# Changing a nanobody against an antibiotic biosynthesis monooxygenase

The target is an antibiotic biosynthesis monooxygenase from Lichenihabitantaceae.

Target sequence, possibly one domain of the protein: MALFGIMALCATVSMAQAAEPVTVMTLIDAIPDQFVPQNEEKAQALLKQMNSDTQGEPGLVSFTILRETVHPNHFALLELWKSEGDFAKHLEAVHTRKFRNDLQPLIGSPYDTIVTTAMQ

Starting nanobody, numbered sequentially along the chain like the target: QVQLQESGGGLVQAGGSLRLSCAASGRTSGIKAVGWFRQAPGKEREFVAAVLWNSGTTYYADSVKGRFTISRDNAKNTVFLQMNSLKPEDTAVYYCAGYILDTSSSPKRHFTYWGKGTQVTVSS

Computed backbone of the complex, before any changes:
């Protein structure tokens, strides 16, 4: 009794580094309506259009538009993407470039984008 | 932090002219818009004119179009309001305001900062 030594085939699987989800935060300071008529409404409309145009892109998990309660001309985008690569492709999209160009006169400066990963 | 100081107010006869100045001091690289506003006794503060810093685009209240001109001097971080064909109803305290990056905030954001105002009185 003991017919065969069991050869444990230990296959070393080379695990490609899995792409990590990224959370992207963007702060947008629109010039207030008191300086530029209807500017805050225009900015809000562009943000809503950006959300709509981004739906269905590969790797999008969520896209949330936020508005500061104290300074209602201050907006934020909170985006969750399956990978930084998916977000990078989003940045190259025609609608994203159009959004950036259309937004620029309403904010008067480049906006800041912060790409993060979750900590456990 | 940026500070705004108005000057050039005073007493003028109807039909006359005045030029207001708004000098920005402190860290001025973050200015995005500057405007003039006015408040007459018993009235709310109202928009007069604004200029966008980067594009130079200007906006005017309908009541001052053709009579008032906003301009800026990039070298001095100064904004002017040239007021021509003045009327008694232009009598007010005139305020300069700027939409400006506050480098002391965290995160750094843009806010509206106000000058202390300068009196303009137009006599008939």
């Amino acid at each position: 009794m003991a017919l065969f030594g069991i050869m444990a085939l230990c296959a070393t699987v080379s695990m490609a580094q899995a792409a990590e989800p990224v959370t992207v935060m963007t702060l947008i300071d629109a010039i207030p309506d008191q300086f530029v008529p209807q500017n805050e409404e225009k900015a809000q409309a562009l943000l809503k259009q950006m959300n709509s145009d981004t739906q269905g892109e590969p790797g999008l998990v969520s896209f949330t538009i936020l508005r500061e309660t104290v300074h209602p001309n201050h907006f934020a985008l909170l985006e969750l993407w399956k990978s930084e690569g998916d977000f990078a492709k989003h940045l190259e999209a025609v609608h994203t470039r159009k959004f950036r160009n259309d937004l620029q006169p309403l904010i008067g400066s480049p906006y800041d984008t912060i790409v993060t990963t979750a900590m456990q | 932090q940026v500070q705004l100081q108005e000057s050039g107010g005073g007493l003028v006869q109807a039909g006359g002219s005045l030029r207001l100045s708004c000098a920005a001091s402190g860290r001025t690289s973050g200015i995005k818009a500057v405007g003039w506003f006015r408040q007459a006794p018993g009235k709310e503060r109202e928009f007069v004119a604004a200029v966008l810093w980067n594009s130079g685009t200007t906006y005017y209240a309908d009541s001052v179009k053709g009579r008032f001109t906003i301009s800026r001097d990039n070298a001095k971080n100064t904004v002017f309001l040239q007021m021509n064909s003045l009327k008694p109803e232009d009598t007010a305290v005139y305020y300069c305001a700027g939409y400006i990056l506050d480098t002391s905030s965290s995160p750094k954001r843009h806010f509206t900062y106000w000058g202390k105002g300068t009196q303009v009185t137009v006599s008939s």

Every structure and binding outcome here is a computed prediction, not a measurement.

1. How does the L52Y, N54D mutant compare with the starting design, our first template? Result: It is predicted to bind less well. In the template's CDR2 loop, Leu52 rests against target Val36, and Asn54 hydrogen bonds to the backbone of target Gly108. Tyrosine adds bulk, while aspartate adds charge and lacks asparagine's hydrogen bond donor. The mutant cannot be placed reliably on the target, so either change could be responsible.

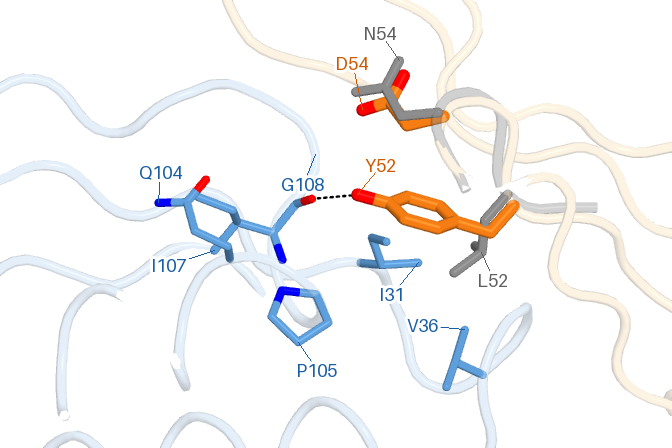
L52Y and N54D near target Ile31, Val36 and Gly108, with old side chains in gray, new ones in orange and target residues in blue. The close-ups each come from a single predicted structure, whose polar contacts are dashed; the description keeps to bonds found in a majority of the models.

2. Can the R109T mutant out-bind the template? Result: No, its predicted binding falls far short. Arg109, in the binder's CDR3 loop, lies against target Leu27, Asp29 and His74 and forms salt bridges with target Asp29 and Glu68. Threonine is short and neutral, so it probably cannot reach across this acidic patch or complement its charge. No dependable model of the complex emerges.

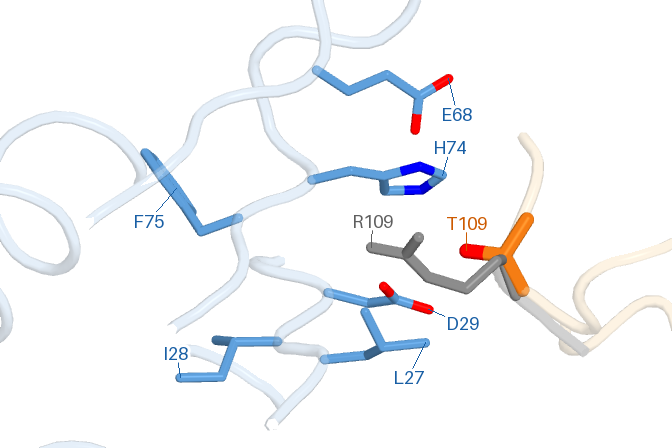
R109T laid onto the template's pose, beside target Leu27, Asp29, Glu68 and His74.

3. If the template acquires F111M, which way does binding move? Result: Probably nowhere, as the prediction stays about level. Phe111 in CDR3 touches target His71 and His74, whereas methionine keeps only His71. Elsewhere, binder Lys32 leaves target Gly108 and Ser109 for a salt bridge with Asp29 and hydrogen bonds to the target backbone, while binder Tyr99 loses its hydrogen bond to target Ala30. These gains and losses may cancel. The template keeps phenylalanine.

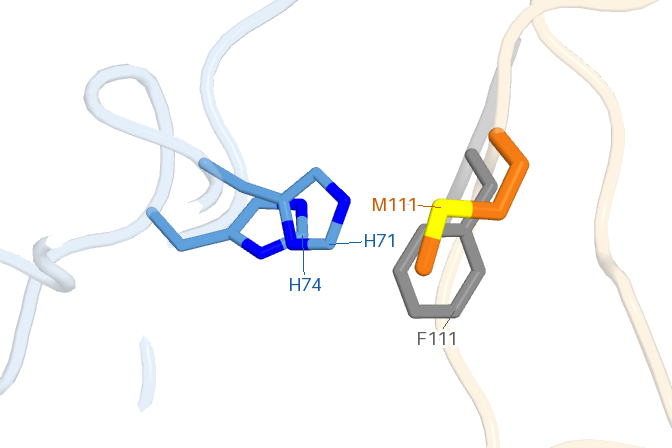
F111M beside target His71 and His74.

4. How does a mutant with N54D, T57I and H110F measure up? Result: It outperforms the template in predicted binding. In CDR3, Phe110 keeps the backbone hydrogen bonds that histidine makes to target Asp29 and His74. It gives up a side-chain hydrogen bond to Asp29, but now covers target Gly108 and Ser109 as well. Glycine leaves the backbone exposed, which can suit a flat ring. In CDR2, position 54 loses its bond to target Gly108, and position 57 has no lasting contact before or after. The new packing is a plausible source of the gain, though this mutant cannot separate the three changes. All three enter the new template.

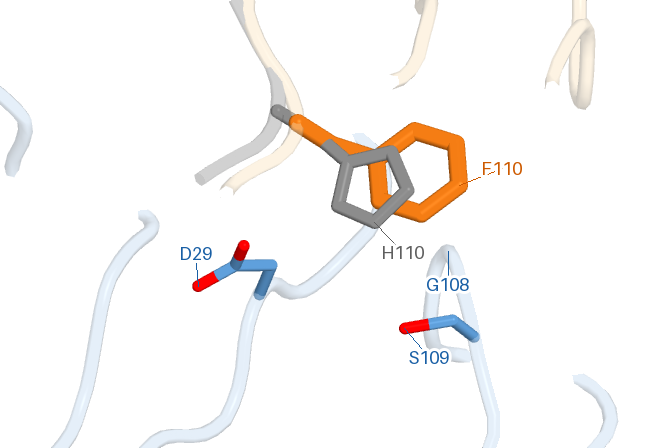
H110F beside target Asp29, Gly108 and Ser109.

5. Can G98Y, R109I and F111Q together beat the new template? Result: No, the mutant is predicted to be far weaker. Within CDR3, a large ring replaces Gly98, which only grazes target Phe35. Isoleucine cannot reproduce Arg109's salt bridge to target Asp29 or its hydrogen bond to His74, and glutamine removes the ring that lies against target His71 and His74. Crowding, lost charge and lost packing could all contribute, but the mutant's position is too uncertain to tell.

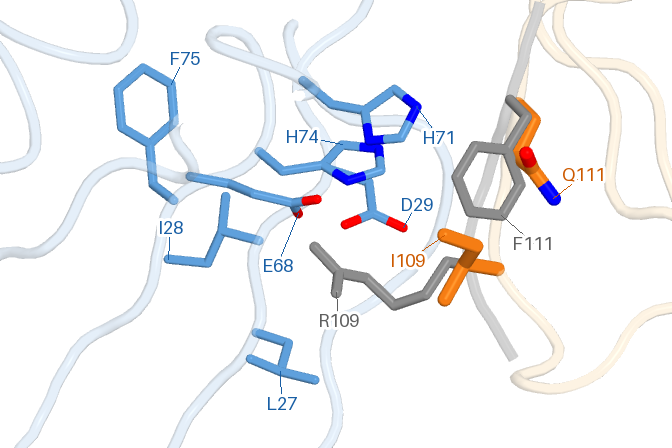
R109I and F111Q laid onto the template's pose, near target Asp29, Glu68, His71 and His74.

6. Which way does L52M move binding? Result: Downward, according to the prediction. Methionine touches target Val36 just as leucine does, and binder Lys32 even gains a contact with target Ile31. The contacts do not explain the drop. One possibility is that methionine's more flexible chain costs more to hold in place. Leu52 stays.

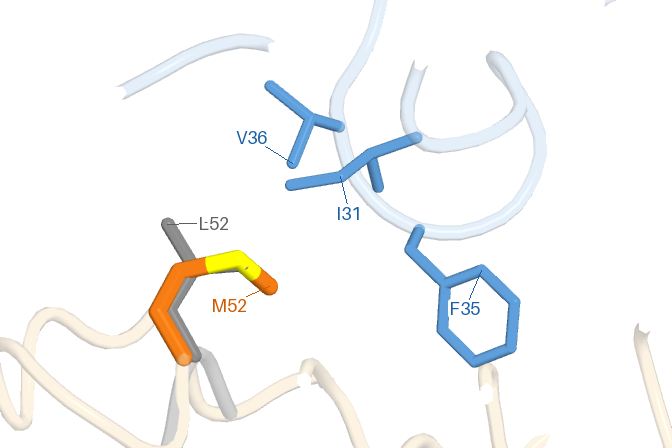
L52M near target Ile31, Phe35 and Val36.

7. How does the F111K mutant compare with the template? Result: Its predicted binding is far weaker. The packing against target His71 and His74 disappears, and lysine finds no stable partner. Binder Tyr99 gains a hydrogen bond to target Asp29 but lets go of Ala30, and binder Lys32 loses its bond to the backbone of target Gly108. Since methionine is tolerated here in the starting design, these histidines seem to prefer a nonpolar neighbor to a positively charged one.

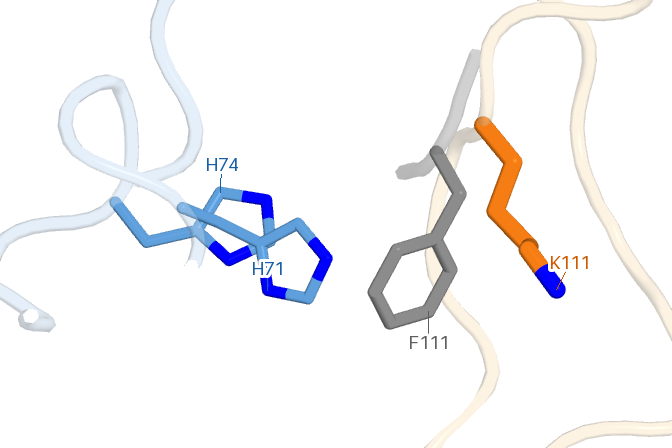
F111K beside target His71 and His74.

8. Can the Y59L, P107V mutant bind more tightly than the template? Result: No, it is computed to fall far behind. In the template, Tyr59 of CDR2 leans on target Val36 and Pro37, and Pro107 of CDR3 meets target Leu27. Both replacements are hydrophobic, but valine lacks the ring that restrains proline's backbone, so it might loosen the loop leading to binder Arg109. Without a trustworthy structure, and with two changes at once, that remains a guess.

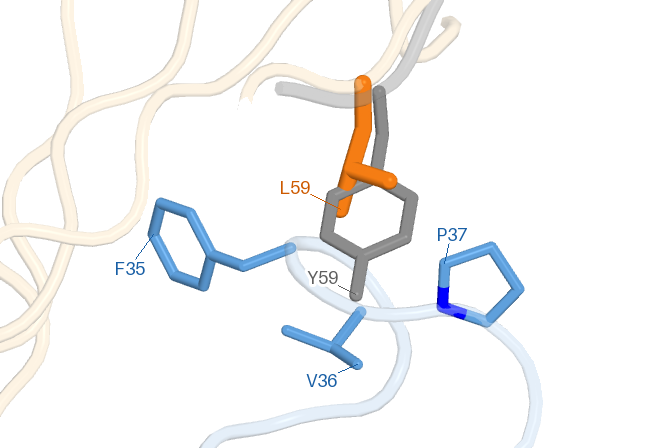
Y59L laid onto the template's pose, near target Phe35, Val36 and Pro37.

9. Suppose the template, now carrying Phe110, acquires R109T: where does binding go? Result: Most likely down, the model says. Threonine makes no lasting contact, so arginine's salt bridge to target Asp29, hydrogen bond to His74 and packing against Leu27 all go. The loss spreads, as binder Pro107 leaves target Leu27 and binder Tyr99 leaves target Ala30. New contacts from binder Phe47 to target Pro37 and from binder Leu52 to target Ile31 apparently do not compensate. Both templates favor arginine here.

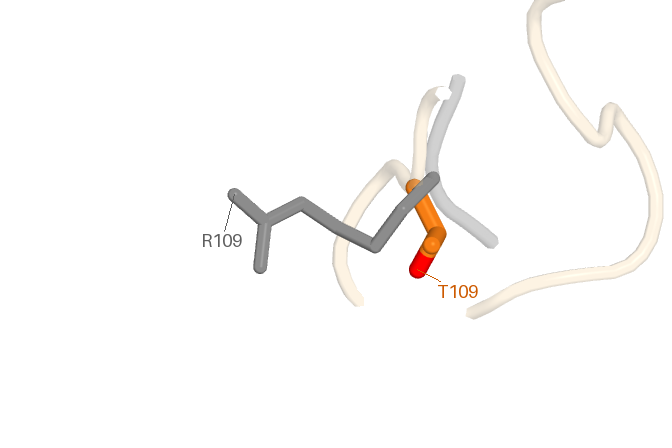
R109T with the old binder laid onto the new pose, where no target residue is close enough to be drawn.

10. How does a mutant with K32A, R109G and T112D fare? Result: It falls far short of the template in predicted affinity. Alanine trims Lys32 in CDR1, which touches target Gly108 and hydrogen bonds to its backbone. Glycine removes the whole Arg109 side chain, and aspartate puts a charge where Thr112 of CDR3 meets the nonpolar ring of target Phe35. The model finds no convincing arrangement. Losing arginine probably contributes, given the R109T mutants, but the cost of the other two changes is unknown.

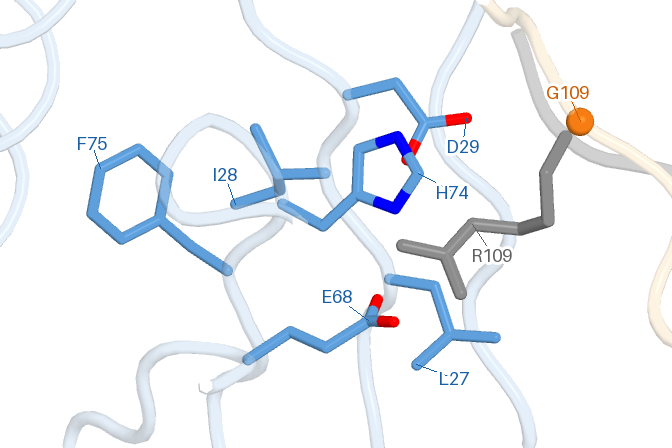
R109G near target Leu27, Asp29, Glu68 and His74.

11. Can the G98P, Y99V, F111L mutant out-bind the template? Result: No, it is expected to bind far less well. Tyr99 in CDR3 nestles among target Ala30, Ile31, Pro32 and Phe35, with hydrogen bonds to Asn73 and the backbone of Asp29 and Ala30. Valine has neither its reach nor its hydroxyl. Proline also restricts the backbone at binder position 98, and leucine removes the aromatic ring beside target His71 and His74. The complex is too uncertain to show which matters most.

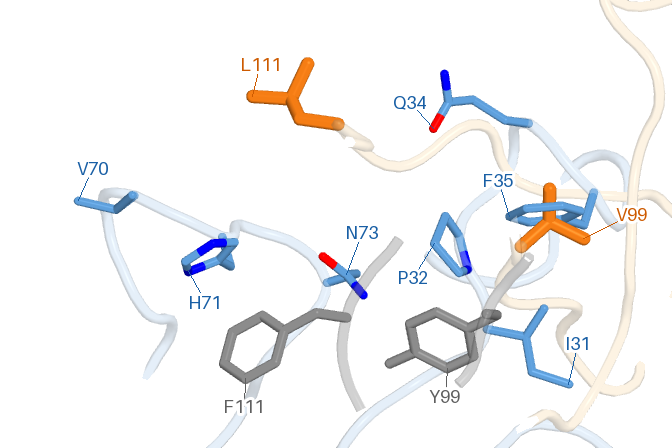
Y99V and F111L laid onto the template's pose, near target Ile31, Pro32, Phe35, His71 and Asn73.

12. If the template takes on F110S, which way does binding shift? Result: Downward, in the prediction. Serine preserves the backbone hydrogen bonds to target Asp29 and His74 and still touches Asp29, but it no longer covers target Gly108 and Ser109. This single change separates the two roles of position 110. Its backbone bonds survive with a small residue, while the ring's extra packing appears to add something of its own.

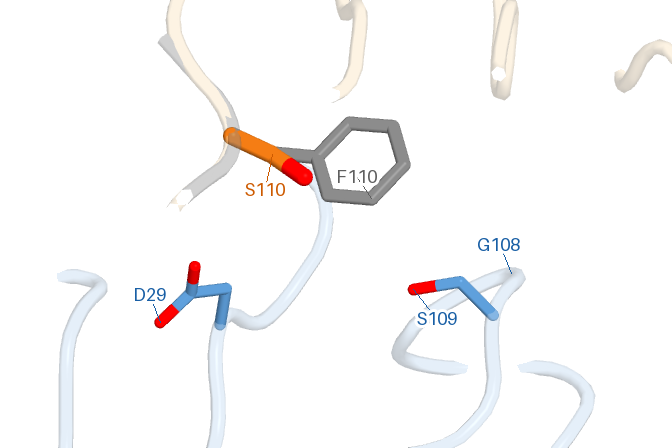
F110S beside target Asp29, Gly108 and Ser109.

13. How does the G35L mutant stand against the template? Result: Its modeled binding is far poorer. The binder's Gly35, at the end of CDR1, only brushes the target's Phe35, a ring that also contacts binder Ala33, Phe37 and Ala97. No reliable bound structure is found for the mutant. A reasonable inference is that glycine leaves room for the ring and leucine fills it, so a residue with almost no contact can still matter.

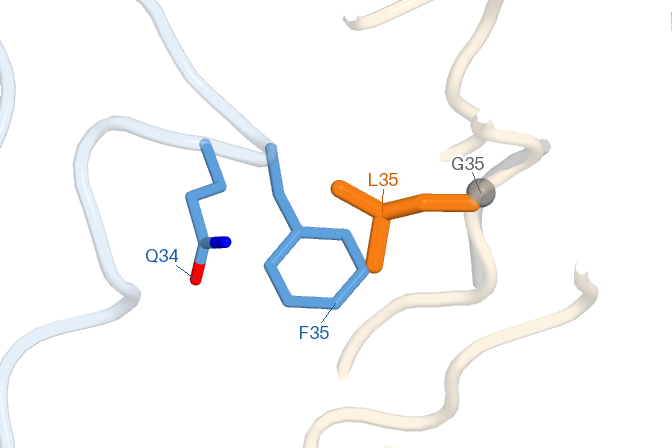
G35L laid onto the template's pose, beside target Gln34 and Phe35.

14. Can F110L with T112V improve on the template? Result: No, the pair lowers predicted binding. Leu110 keeps the backbone hydrogen bonds and touches the same target residues, Asp29, Gly108 and Ser109. Val112 meets target Phe35 as threonine does. The contacts therefore leave the result unexplained. Leucine may fit less snugly than a flat ring, or threonine's hydroxyl may help the loop.

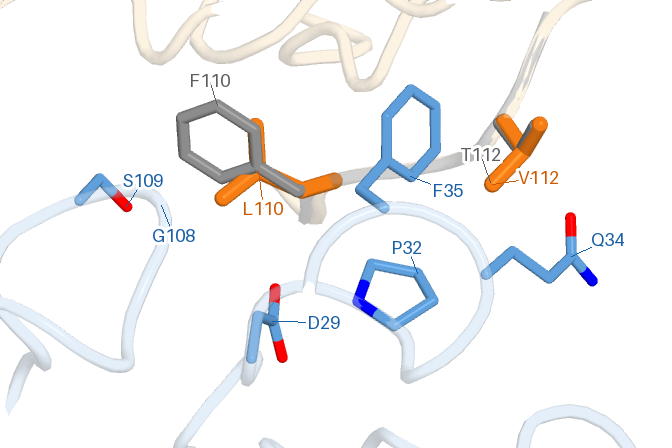
F110L and T112V near target Asp29, Phe35, Gly108 and Ser109.

15. Where does binding go with F110N and F111M? Result: Steeply downward, by the prediction. Adjacent CDR3 rings are removed, one covering target Asp29, Gly108 and Ser109 and the other against target His71 and His74. F111M alone is about neutral in the starting design, which casts suspicion on the small, polar Asn110 or on losing both rings together. The template has changed since then, however, and this mutant has no well-defined placement to inspect.

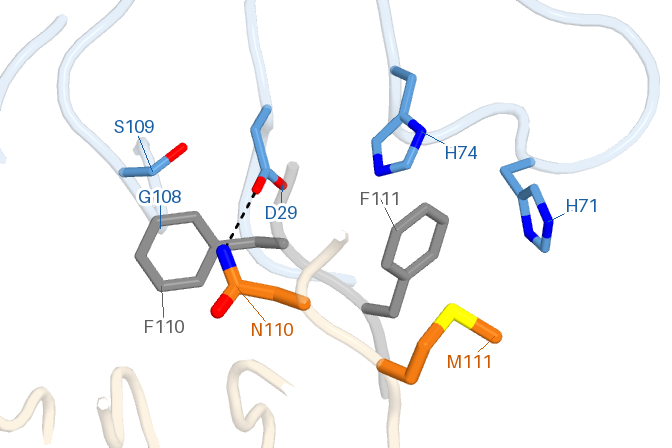
F110N and F111M near target Asp29, His71, His74, Gly108 and Ser109.

16. How does the G98P, Y99N mutant compare? Result: It is predicted to trail the template by a wide margin. Asparagine can form hydrogen bonds, but it is probably too short to span from target Ala30 to Asn73, and it has no ring to lay against Ile31 and Pro32. The bound arrangement is again uncertain. Both Tyr99 replacements come with G98P, so a loop distorted by proline could equally explain both outcomes.

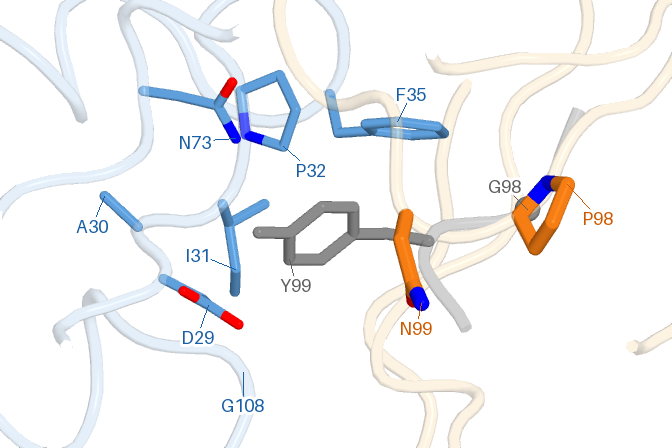
Y99N and G98P laid onto the template's pose, near target Ala30, Ile31, Pro32, Phe35 and Asn73.

17. Can the Y59N mutant out-bind the template? Result: Yes, it is predicted to. Tyrosine in this CDR2 position packs against target Val36 and Pro37, whereas asparagine only skims target Phe35 and Val36. Reduced contact does not by itself explain a gain. Perhaps a smaller, polar residue lets this target loop settle more comfortably. Asn59 joins the template.

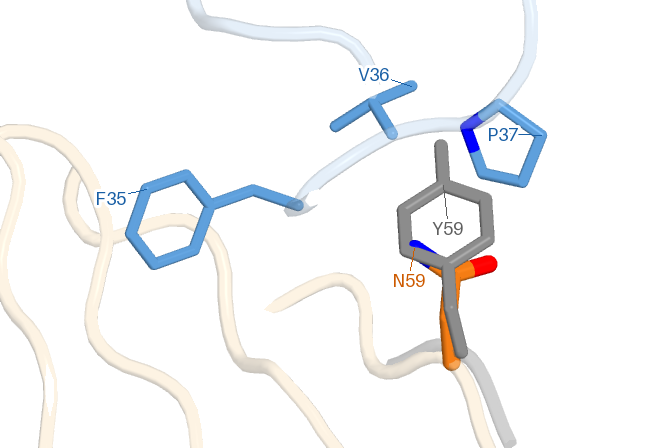
Y59N near target Phe35, Val36 and Pro37.

18. If that template acquires A33V and S55D, which way does binding move? Result: Upward, the model predicts. Val33 in CDR1 contacts target Phe35 as alanine does, with more nonpolar surface to offer. Position 55 in CDR2 has no persistent contact as either serine or aspartate. Meanwhile, binder Ala50 and Tyr99 lose contact with target Phe35, and binder Leu52 with target Val36. Valine may reseat the target's ring, but an indirect effect of Asp55 cannot be excluded. Both changes are kept.

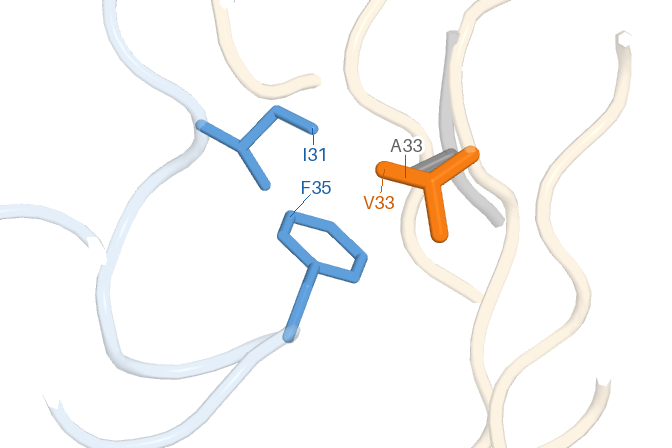
A33V beside target Ile31 and Phe35.

This last mutant is the best design overall. It carries A33V, N54D, S55D, T57I, Y59N and H110F, has a confidently modeled interface, and is predicted to bind far better than the starting nanobody.

Final sequence: QVQLQESGGGLVQAGGSLRLSCAASGRTSGIKVVGWFRQAPGKEREFVAAVLWDDGITNYADSVKGRFTISRDNAKNTVFLQMNSLKPEDTAVYYCAGYILDTSSSPKRFFTYWGKGTQVTVSS

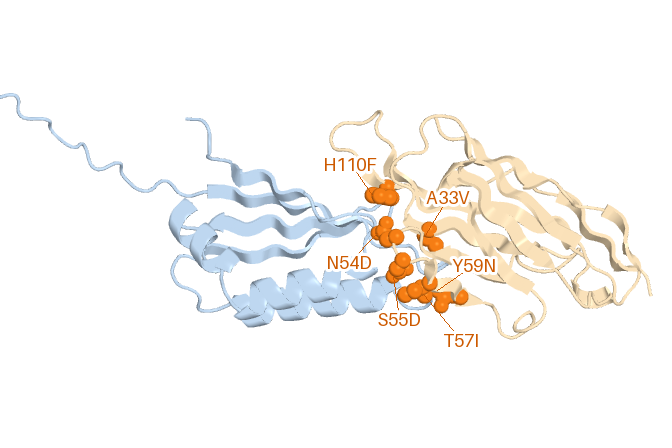
The whole final complex, with the target in pale blue, the binder in pale orange and side chains that differ from the start as orange spheres.

So what does this target want from a binder? The predictions favor a CDR3 that combines charge with aromatic packing around target Asp29 and His74. Binder position 109 does best with a long, positive arginine, which in the final model pairs with target Asp29 and Glu68. At 110, phenylalanine covers target Gly108 and Ser109 while its backbone supplies the hydrogen bonds. Position 111 suits a large nonpolar side chain against target His71 and His74. Binder Tyr99, stretched along target residues 29 to 32 and bonded to Asn73, also looks worth keeping, as do binder Lys32, Gly98 and Pro107, although each is only changed in combination.

The predictions also favor a mostly nonpolar pocket for target Phe35, lined by binder Val33, Phe37, Ala97 and Thr112, with Gly35 apparently leaving space. In nearby CDR2, they prefer leucine to methionine at 52 and asparagine to tyrosine at 59, so a longer or larger side chain is no guarantee of a better fit.

They argue against short, neutral residues at binder position 109, small polar ones at 110, lysine at 111 and added bulk at 35.